# A nanobody against a molybdopterin binding domain protein

The surface this nanobody covers combines a hydrophobic helical patch, neighbouring strands and loops that carry polar and charged side chains. It belongs to an oxidoreductase molybdopterin binding domain-containing protein from Thermoactinomycetaceae. All structures and binding effects here come from computation rather than measurement.

Target sequence: MGDDEMIIQIKGDTNFTINIDPGVWIFDERRFPIEPNSLGMALRPFLLNAEPKEDVHTALIHRRDGEKISLSYEEILDSYLCFAIDGKPLSEKQGGPALLYLRNQDHDQPIDSIQTIEMISS

Starting nanobody: EVQLVESGGGLVQPGRSLTLSCAASGFTVDLYFMGWYRQAPGKQRELVAAISGSFSGAADSVKGRFTISRDNAKNSIYLQMNSLRPEDTALYYCARIVNPDYPGSNVWGQGTQVTVSS

This is the structural model for those sequences.
């Protein structure tokens, strides 16, 4: 129960469903620092591991409060997740388990409280 | 004042077990990434086990043999080391982890020596 609540799923028009547990990323050498004291992980390898079908053009982000946010496939492929701030994993109240930052956004508000990234053919 | 105090190191024979303890003060361990590093002579410190929230895990080199745990009532973390080998000989450090790749950003204990020899 607790583990599932802190897992992000990638699914939809994909060959596989991928479960992301950001807690394990402390051992993943692909992690990178985000100033001042945060850690990030590029989302591309995990999205590609789900093997999205050729006609996927949209990612629908399901937030835990039920809100849905639509992104282009290109936007999410170039995005990253912040999974640790100041040595702390993100609690549910802090918008955990990770904050999604888009590379081409011109403002600082990440997408938080992510439950599911649904890959959609359009 | 933030402090980490390790204990439980010693000299043991190969194949034996040892439990390391780390008592923390000045902060609450269950709010942070916590871990154990080790440093063998002439080598860099390496992360061997980490715990946070519902996650706990160990580096590939010690997976299946070392287990990290946390006791929130005692504000402590532990490293259970089984099937010890001579290559596990090192100074073992408890850490509050900020960035595993830049150890200077972490909070460290003074370390406890583990020596495995026949």
């Amino acid at each position: 129960m607790g583990d599932d609540e802190m897992i992000i799923q990638i699914k939809g028009d994909t060959n596989f469903t991928i479960n992301i547990d950001p807690g394990v990323w402390i051992f993943d050498e692909r992690r990178f620092p985000i100033e001042p004291n945060s850690l990030g992980m590029a989302l591309r390898p995990f999205l590609l591991n789900a093997e999205p079908k050729e006609d996927v053009h949209t990612a629908l982000i399901h937030r835990r409060d039920g809100e849905k946010i639509s992104l282009s496939y290109e936007e999410i492929l170039d995005s990253y997740l912040c999974f640790a701030i100041d040595g702390k994993p993100l609690s549910e109240k802090q918008g955990g388990p990770a904050l999604l930052y888009l590379r081409n956004q011109d403002h600082d508000q990440p997408i938080d409280s992510i439950q599911t990234i649904e890959m959609i053919s359009s | 004042e933030v402090q980490l105090v390790e204990s439980g190191g010693g000299l043991v024979q190969p194949g034996r077990s040892l439990t390391l303890s780390c008592a923390a003060s000045g902060f609450t361990v269950d709010l942070y990434f916590m871990g154990w590093y080790r440093q063998a002579p002439g080598k860099q410190r390496e992360l061997v086990a980490a715990i946070s929230g519902s996650f706990s895990g160990a580096a590939d080199s010690v997976k299946g043999r070392f287990t990290i745990s946390r006791d929130n009532a005692k504000n402590s973390i532990y490293l259970q080391m089984n099937s010890l080998r001579p290559e596990d000989t090192a100074l073992y450090y408890c850490a509050r982890i900020v960035n595993p790749d830049y150890p200077g950003s972490n909070v460290w204990g003074q370390g406890t020596q583990v020596t495995v020899s026949s």

Residues are numbered sequentially along each chain, without an antibody scheme. At the start, the binder's CDR1 loop rests against target residues G87 to P89, CDR2 covers the helical patch around target F27, and CDR3 reaches target I26, R31, N37 and L39. Each variant is made from, and compared with, the working design, meaning the best design so far.

## CDR1, CDR2 and the helical patch

Q: Does Y to W at position 32 undermine what the working design already does well?

A: Yes, predicted binding is far worse. In CDR1, binder Y32 lies against target G87 and K88, whereas the tryptophan variant cannot be placed reliably on the target. The larger double ring may not fit beside this loop.

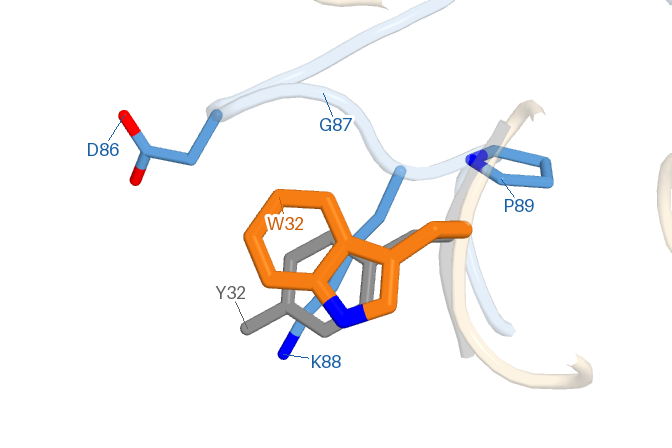
Y to W at position 32 beside target D86, G87, K88 and P89, with the old side chain gray, the new one orange and the target's residues blue. Throughout, dashed lines are the polar contacts of just the one model drawn; the text follows the consensus of the predictions, so the two can differ.

Q: Might the variant with G to W at position 57 be expected to bind more poorly?

A: Yes, much poorer binding is expected. Binder G57, in CDR2, only grazes target F27, and with tryptophan no dependable binding arrangement emerges. Glycine has no side chain, so its light contact need not mean there is room to spare.

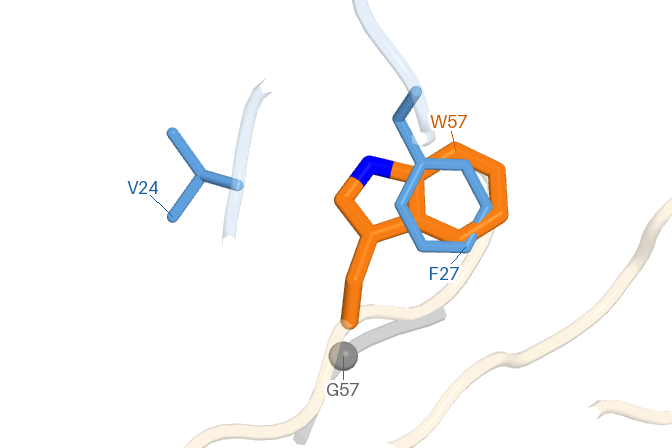
G to W at position 57, laid onto the earlier design's pose, with target V24 and F27.

Q: Weaker or stronger: the binder with G to L at position 57?

A: Far weaker, by prediction. Glycine's light touch on target F27 again gives way to an uncertain complex. Leucine is smaller than tryptophan and often suits an aromatic neighbour, but even it may crowd this spot.

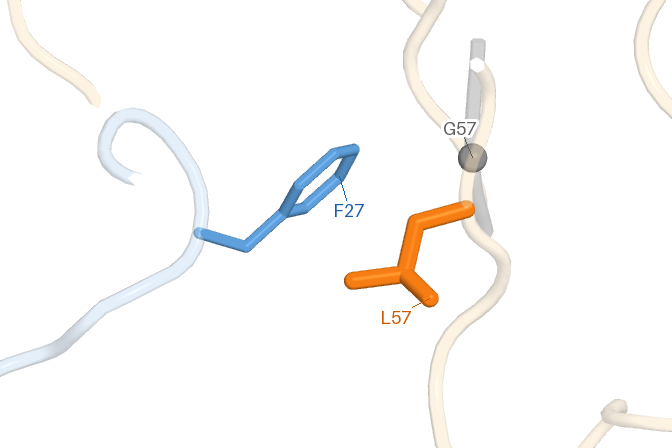
G to L at position 57, with target F27.

Q: True or false: S to Y at position 54 makes the nanobody a weaker binder.

A: True, it is predicted to weaken. Binder S54, in CDR2, forms a hydrogen bond with target D3, while the variant's placement is unreliable. Tyrosine also has a hydroxyl, but probably holds it too far out to make the same bond.

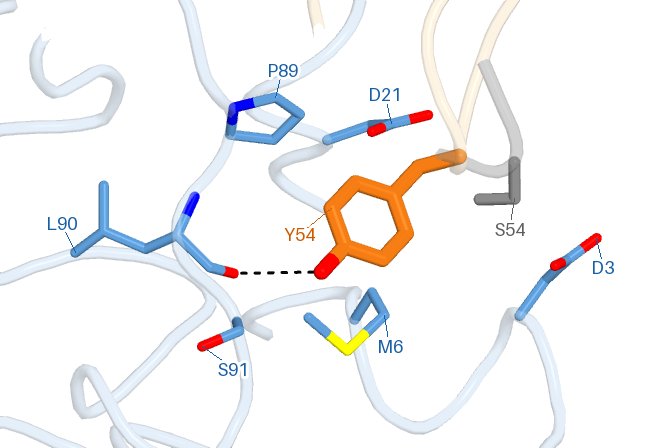
S to Y at position 54, with target D3, M6, D21 and P89 to S91.

Q: In your opinion, does F to Q at position 33 push affinity up or down?

A: Sharply down, in the prediction. Binder F33, in CDR1, nestles among target I26, F83, A84, K88 and P89, and its backbone forms a hydrogen bond with that of target G87. Glutamine yields no convincing complex, presumably because a polar amide cannot replace a ring in this largely hydrophobic hollow. The starting nanobody remains the working design.

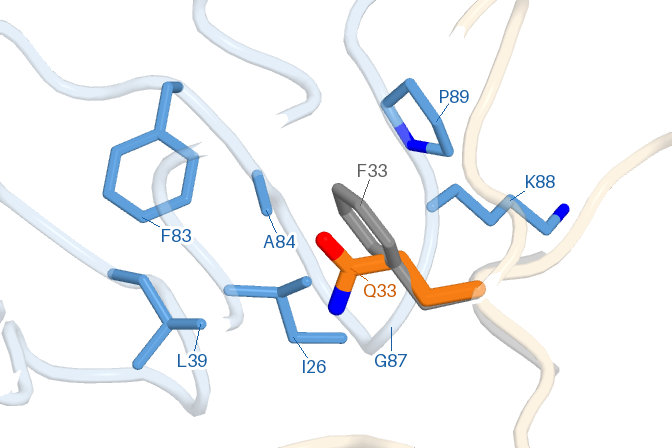
F to Q at position 33, with target I26, L39, F83, A84 and G87 to P89.

Q: Does L to D at position 31 undermine the working design's hold on the target?

A: No, it builds on it, with far better predicted binding. Both residues at this CDR1 position only brush target G87, K88 and P89, although binder F33 gains contact with target G23. Aspartate may suit an exposed site better than leucine, or complement the positive charge of target K88, but the contacts do not settle why. The edit is carried forward.

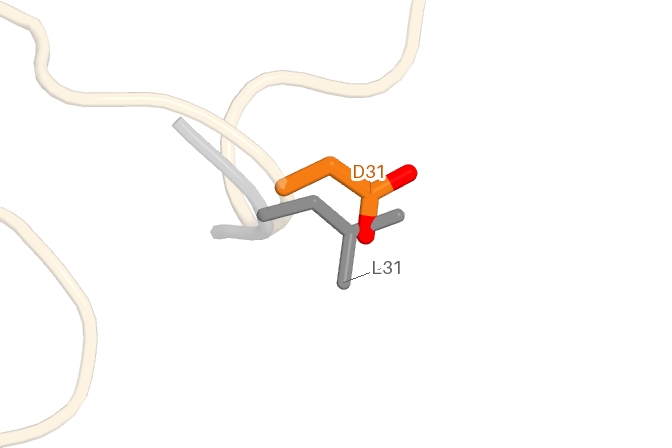
L to D at position 31, with no target residue close enough to be drawn.

Q: Might A to I at position 58 be expected to give poorer binding?

A: Yes, poorer binding is expected. Alanine and isoleucine at this CDR2 position both skim target F27, so the contacts leave the loss unexplained.

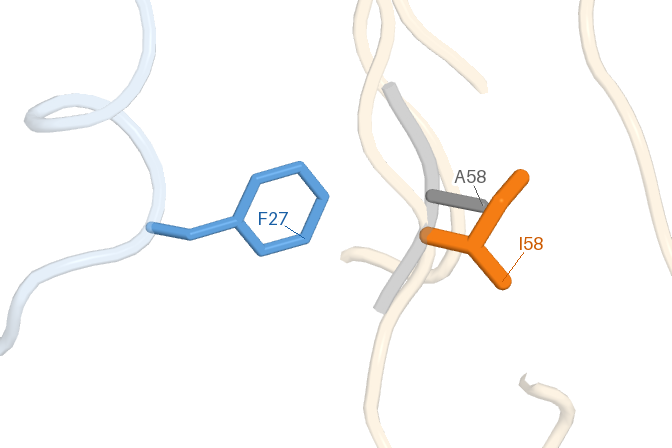
A to I at position 58, with target F27.

Q: Weaker or stronger: the binder with F to A at position 55 and A to P at position 59?

A: Much weaker, as modelled. In CDR2, binder F55 covers target G23, V24 and F27, while binder A59 just reaches F27. The variant has no trustworthy placement. Losing the ring may strip away hydrophobic packing, and proline may strain the backbone, but neither edit can be blamed alone.

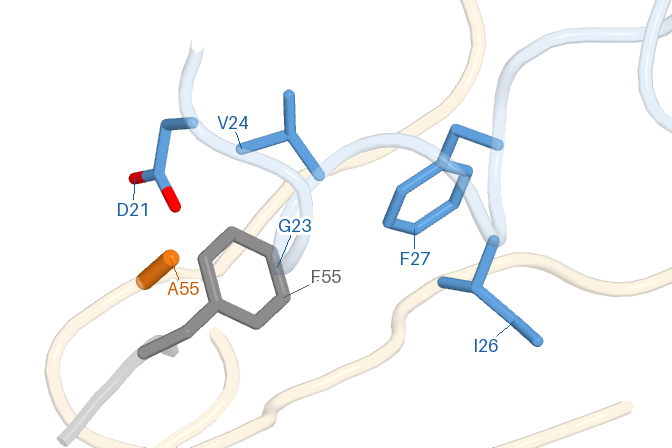
F to A at position 55, with target D21, G23, V24, I26 and F27.

## CDR3 and the edges of the interface

Q: True or false: N to D at position 99 weakens binding.

A: False, predicted binding becomes stronger. Either residue at this CDR3 position rests on target L39. Elsewhere, binder F55 gains contact with target I26 as binder I97 loses it. The negative charge may suit nearby target R31, though no salt bridge from position 99 appears and charge need not be the only way to suit this site. The edit joins the working design.

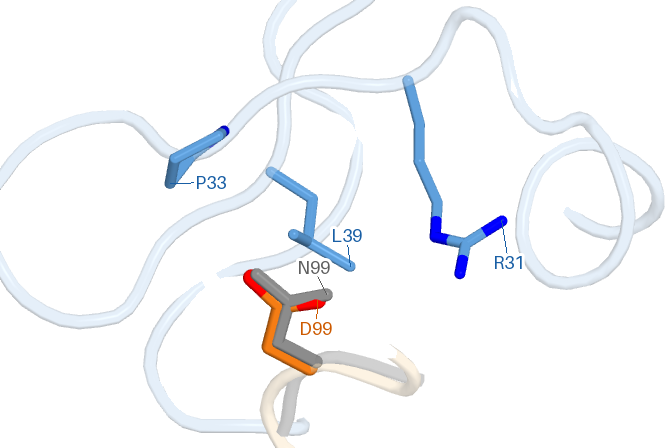
N to D at position 99, with target R31, P33 and L39.

Q: Would you say D to Y at position 99 moves affinity up or down?

A: Neither direction, it seems from the prediction. Tyrosine keeps the contact with target L39, adds packing against target P33, N37 and S38, and forms hydrogen bonds to the backbone of target I34, N37 and S38. Binder P100 also reaches L39. The cost of stripping water from that backbone, or of losing the charge, may offset these additions. The working design keeps D99.

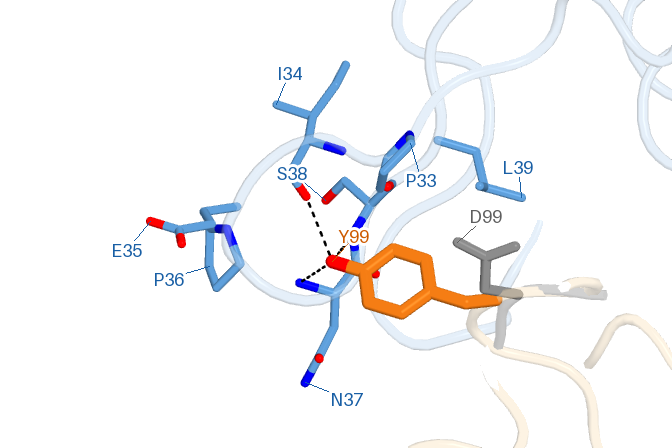
D to Y at position 99, with target residues P33 to L39.

Q: Do S to G at position 52 and P to E at position 103 undermine the working design?

A: No, together they improve its predicted binding. Binder position 52, in CDR2, is in marginal contact with target P89 both before and after, and position 103, in CDR3, has no lasting target contact either way. Binder F33 loses its packing against target F83. These contacts do not explain the gain, and neither edit can take sole credit. Both are carried forward.

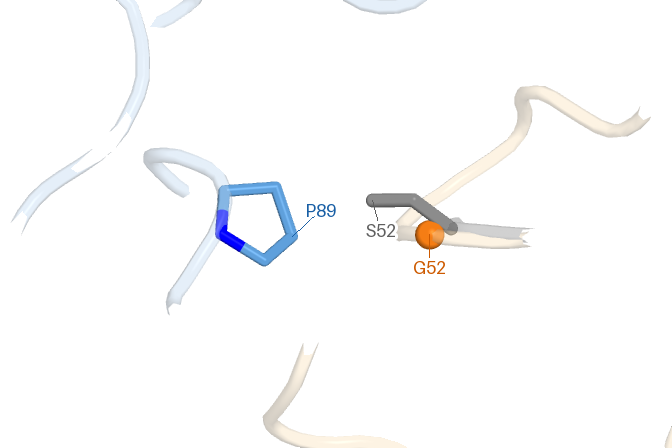
S to G at position 52, with target P89.

## The hydrophobic centre and its neighbours

Q: Might the variant with F to I at position 33 and P to L at position 100 bind more poorly?

A: Yes, far poorer binding is expected. In the working design, F33 meets target G23, I26, A84, K88 and P89, while binder P100 sits against target I26 and R31. The variant's position on the target is uncertain. Isoleucine may fill the ring's space badly and leucine may loosen CDR3, but their effects cannot be separated.

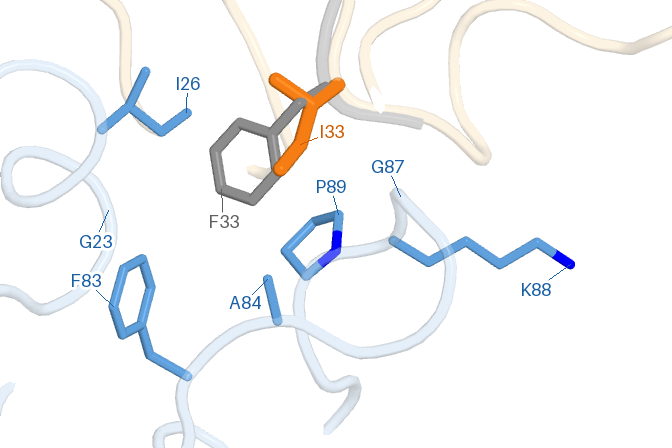
F to I at position 33, with target G23, I26, F83, A84 and G87 to P89.

Q: Weaker or stronger: the binder with G to V at position 57?

A: Far weaker, the prediction says. Valine presses against target F27, which glycine only grazes, but binder F55 loses its own contact with that ring. The new contact seems to displace a more useful one, consistent with crowding by tryptophan and leucine at the same position.

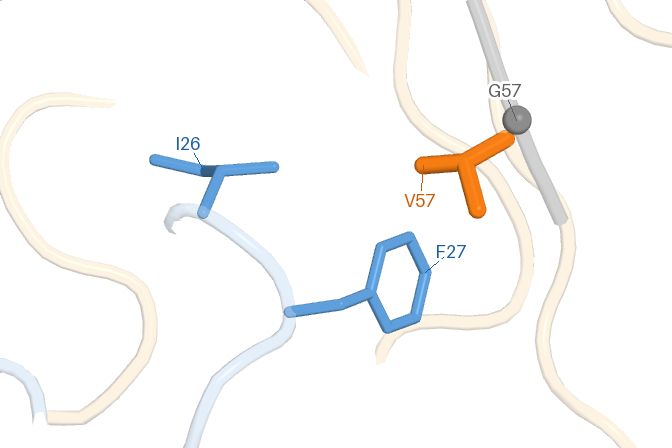
G to V at position 57, with target I26 and F27.

Q: True or false: G to T at position 52 makes for a weaker binder.

A: True, computed binding is weaker. Threonine, like glycine, hardly reaches target P89, so the contacts offer no explanation. A branched side chain may suit the shape of CDR2 less well.

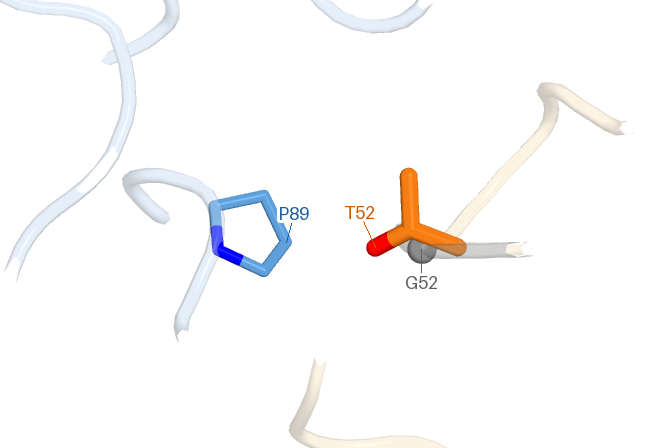
G to T at position 52, with target P89.

Q: What is your view: does F to L at position 33 send affinity up or down?

A: Predicted affinity goes a long way down. Leucine preserves the backbone hydrogen bond to target G87 and lies against G87 and P89, but loses the ring's contacts with target G23, I26, A84 and K88. Hydrophobicity alone appears insufficient; the site seems to need phenylalanine's reach and flat shape.

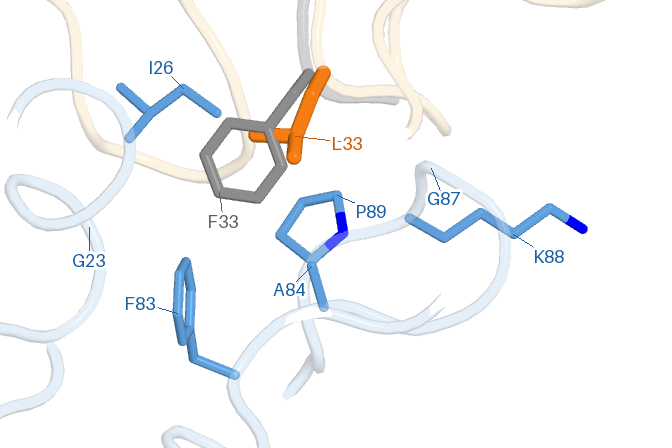
F to L at position 33, with target G23, I26, F83, A84 and G87 to P89.

Q: Does D to Q at position 101 undermine what the working design does well?

A: No, the variant keeps pace in predicted binding. Binder D101, in CDR3, forms a salt bridge with target R31, which glutamine scarcely contacts. The bridge may add little because water competes for both charges. The working design retains D101.

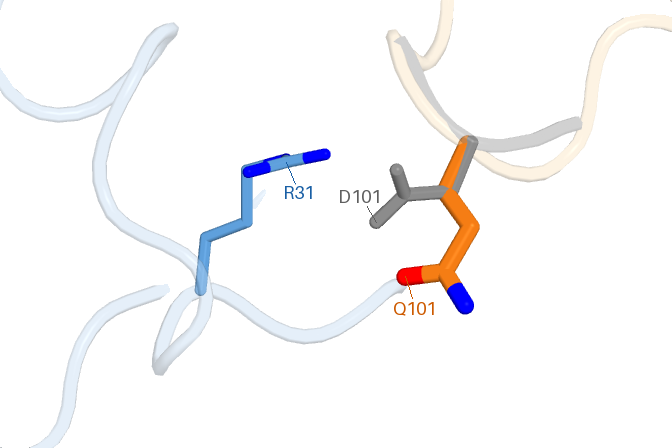
D to Q at position 101, with target R31.

## The interface as a whole

The best design overall carries L to D at position 31, S to G at position 52, N to D at position 99 and P to E at position 103. It is predicted to bind far better than the start, with a confidently modelled interface.

Final nanobody: EVQLVESGGGLVQPGRSLTLSCAASGFTVDDYFMGWYRQAPGKQRELVAAIGGSFSGAADSVKGRFTISRDNAKNSIYLQMNSLRPEDTALYYCARIVDPDYEGSNVWGQGTQVTVSS

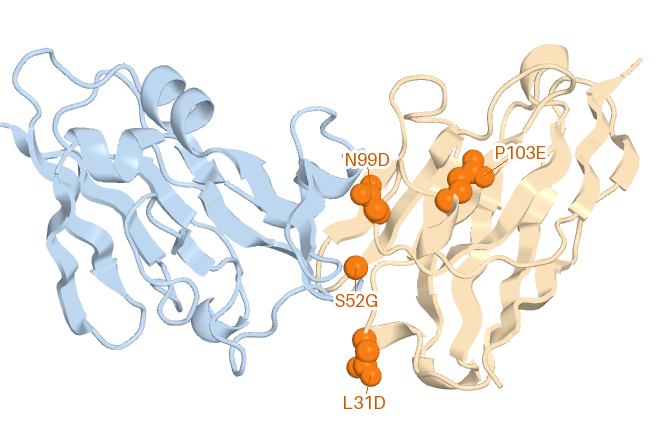
The whole final complex, with the target pale blue, the binder pale orange and the side chains that differ from the start as orange spheres.

The predictions favor an aromatic centre on the binder: F33 between the target's helical patch and its G87 to P89 loop, Y32 alongside that loop, and probably F55 across the patch, although F55 is edited only in a pair. Binder L47, A50 and A59 surround target F27, while binder V98 meets target N37 and binder P100 meets target I26 and R31.

Around that centre, they favor aspartate over leucine at binder position 31, serine over tyrosine at 54, and small residues in CDR2: glycine at 52 and 57, and alanine at 58. Parts of CDR3 are more tolerant, with aspartate or tyrosine serving about equally at 99, and aspartate or glutamine at 101. For predicted binding, the edits to avoid are those that remove the ring at binder position 33, enlarge the ring at 32, or add bulk at 57 and 58 beside target F27.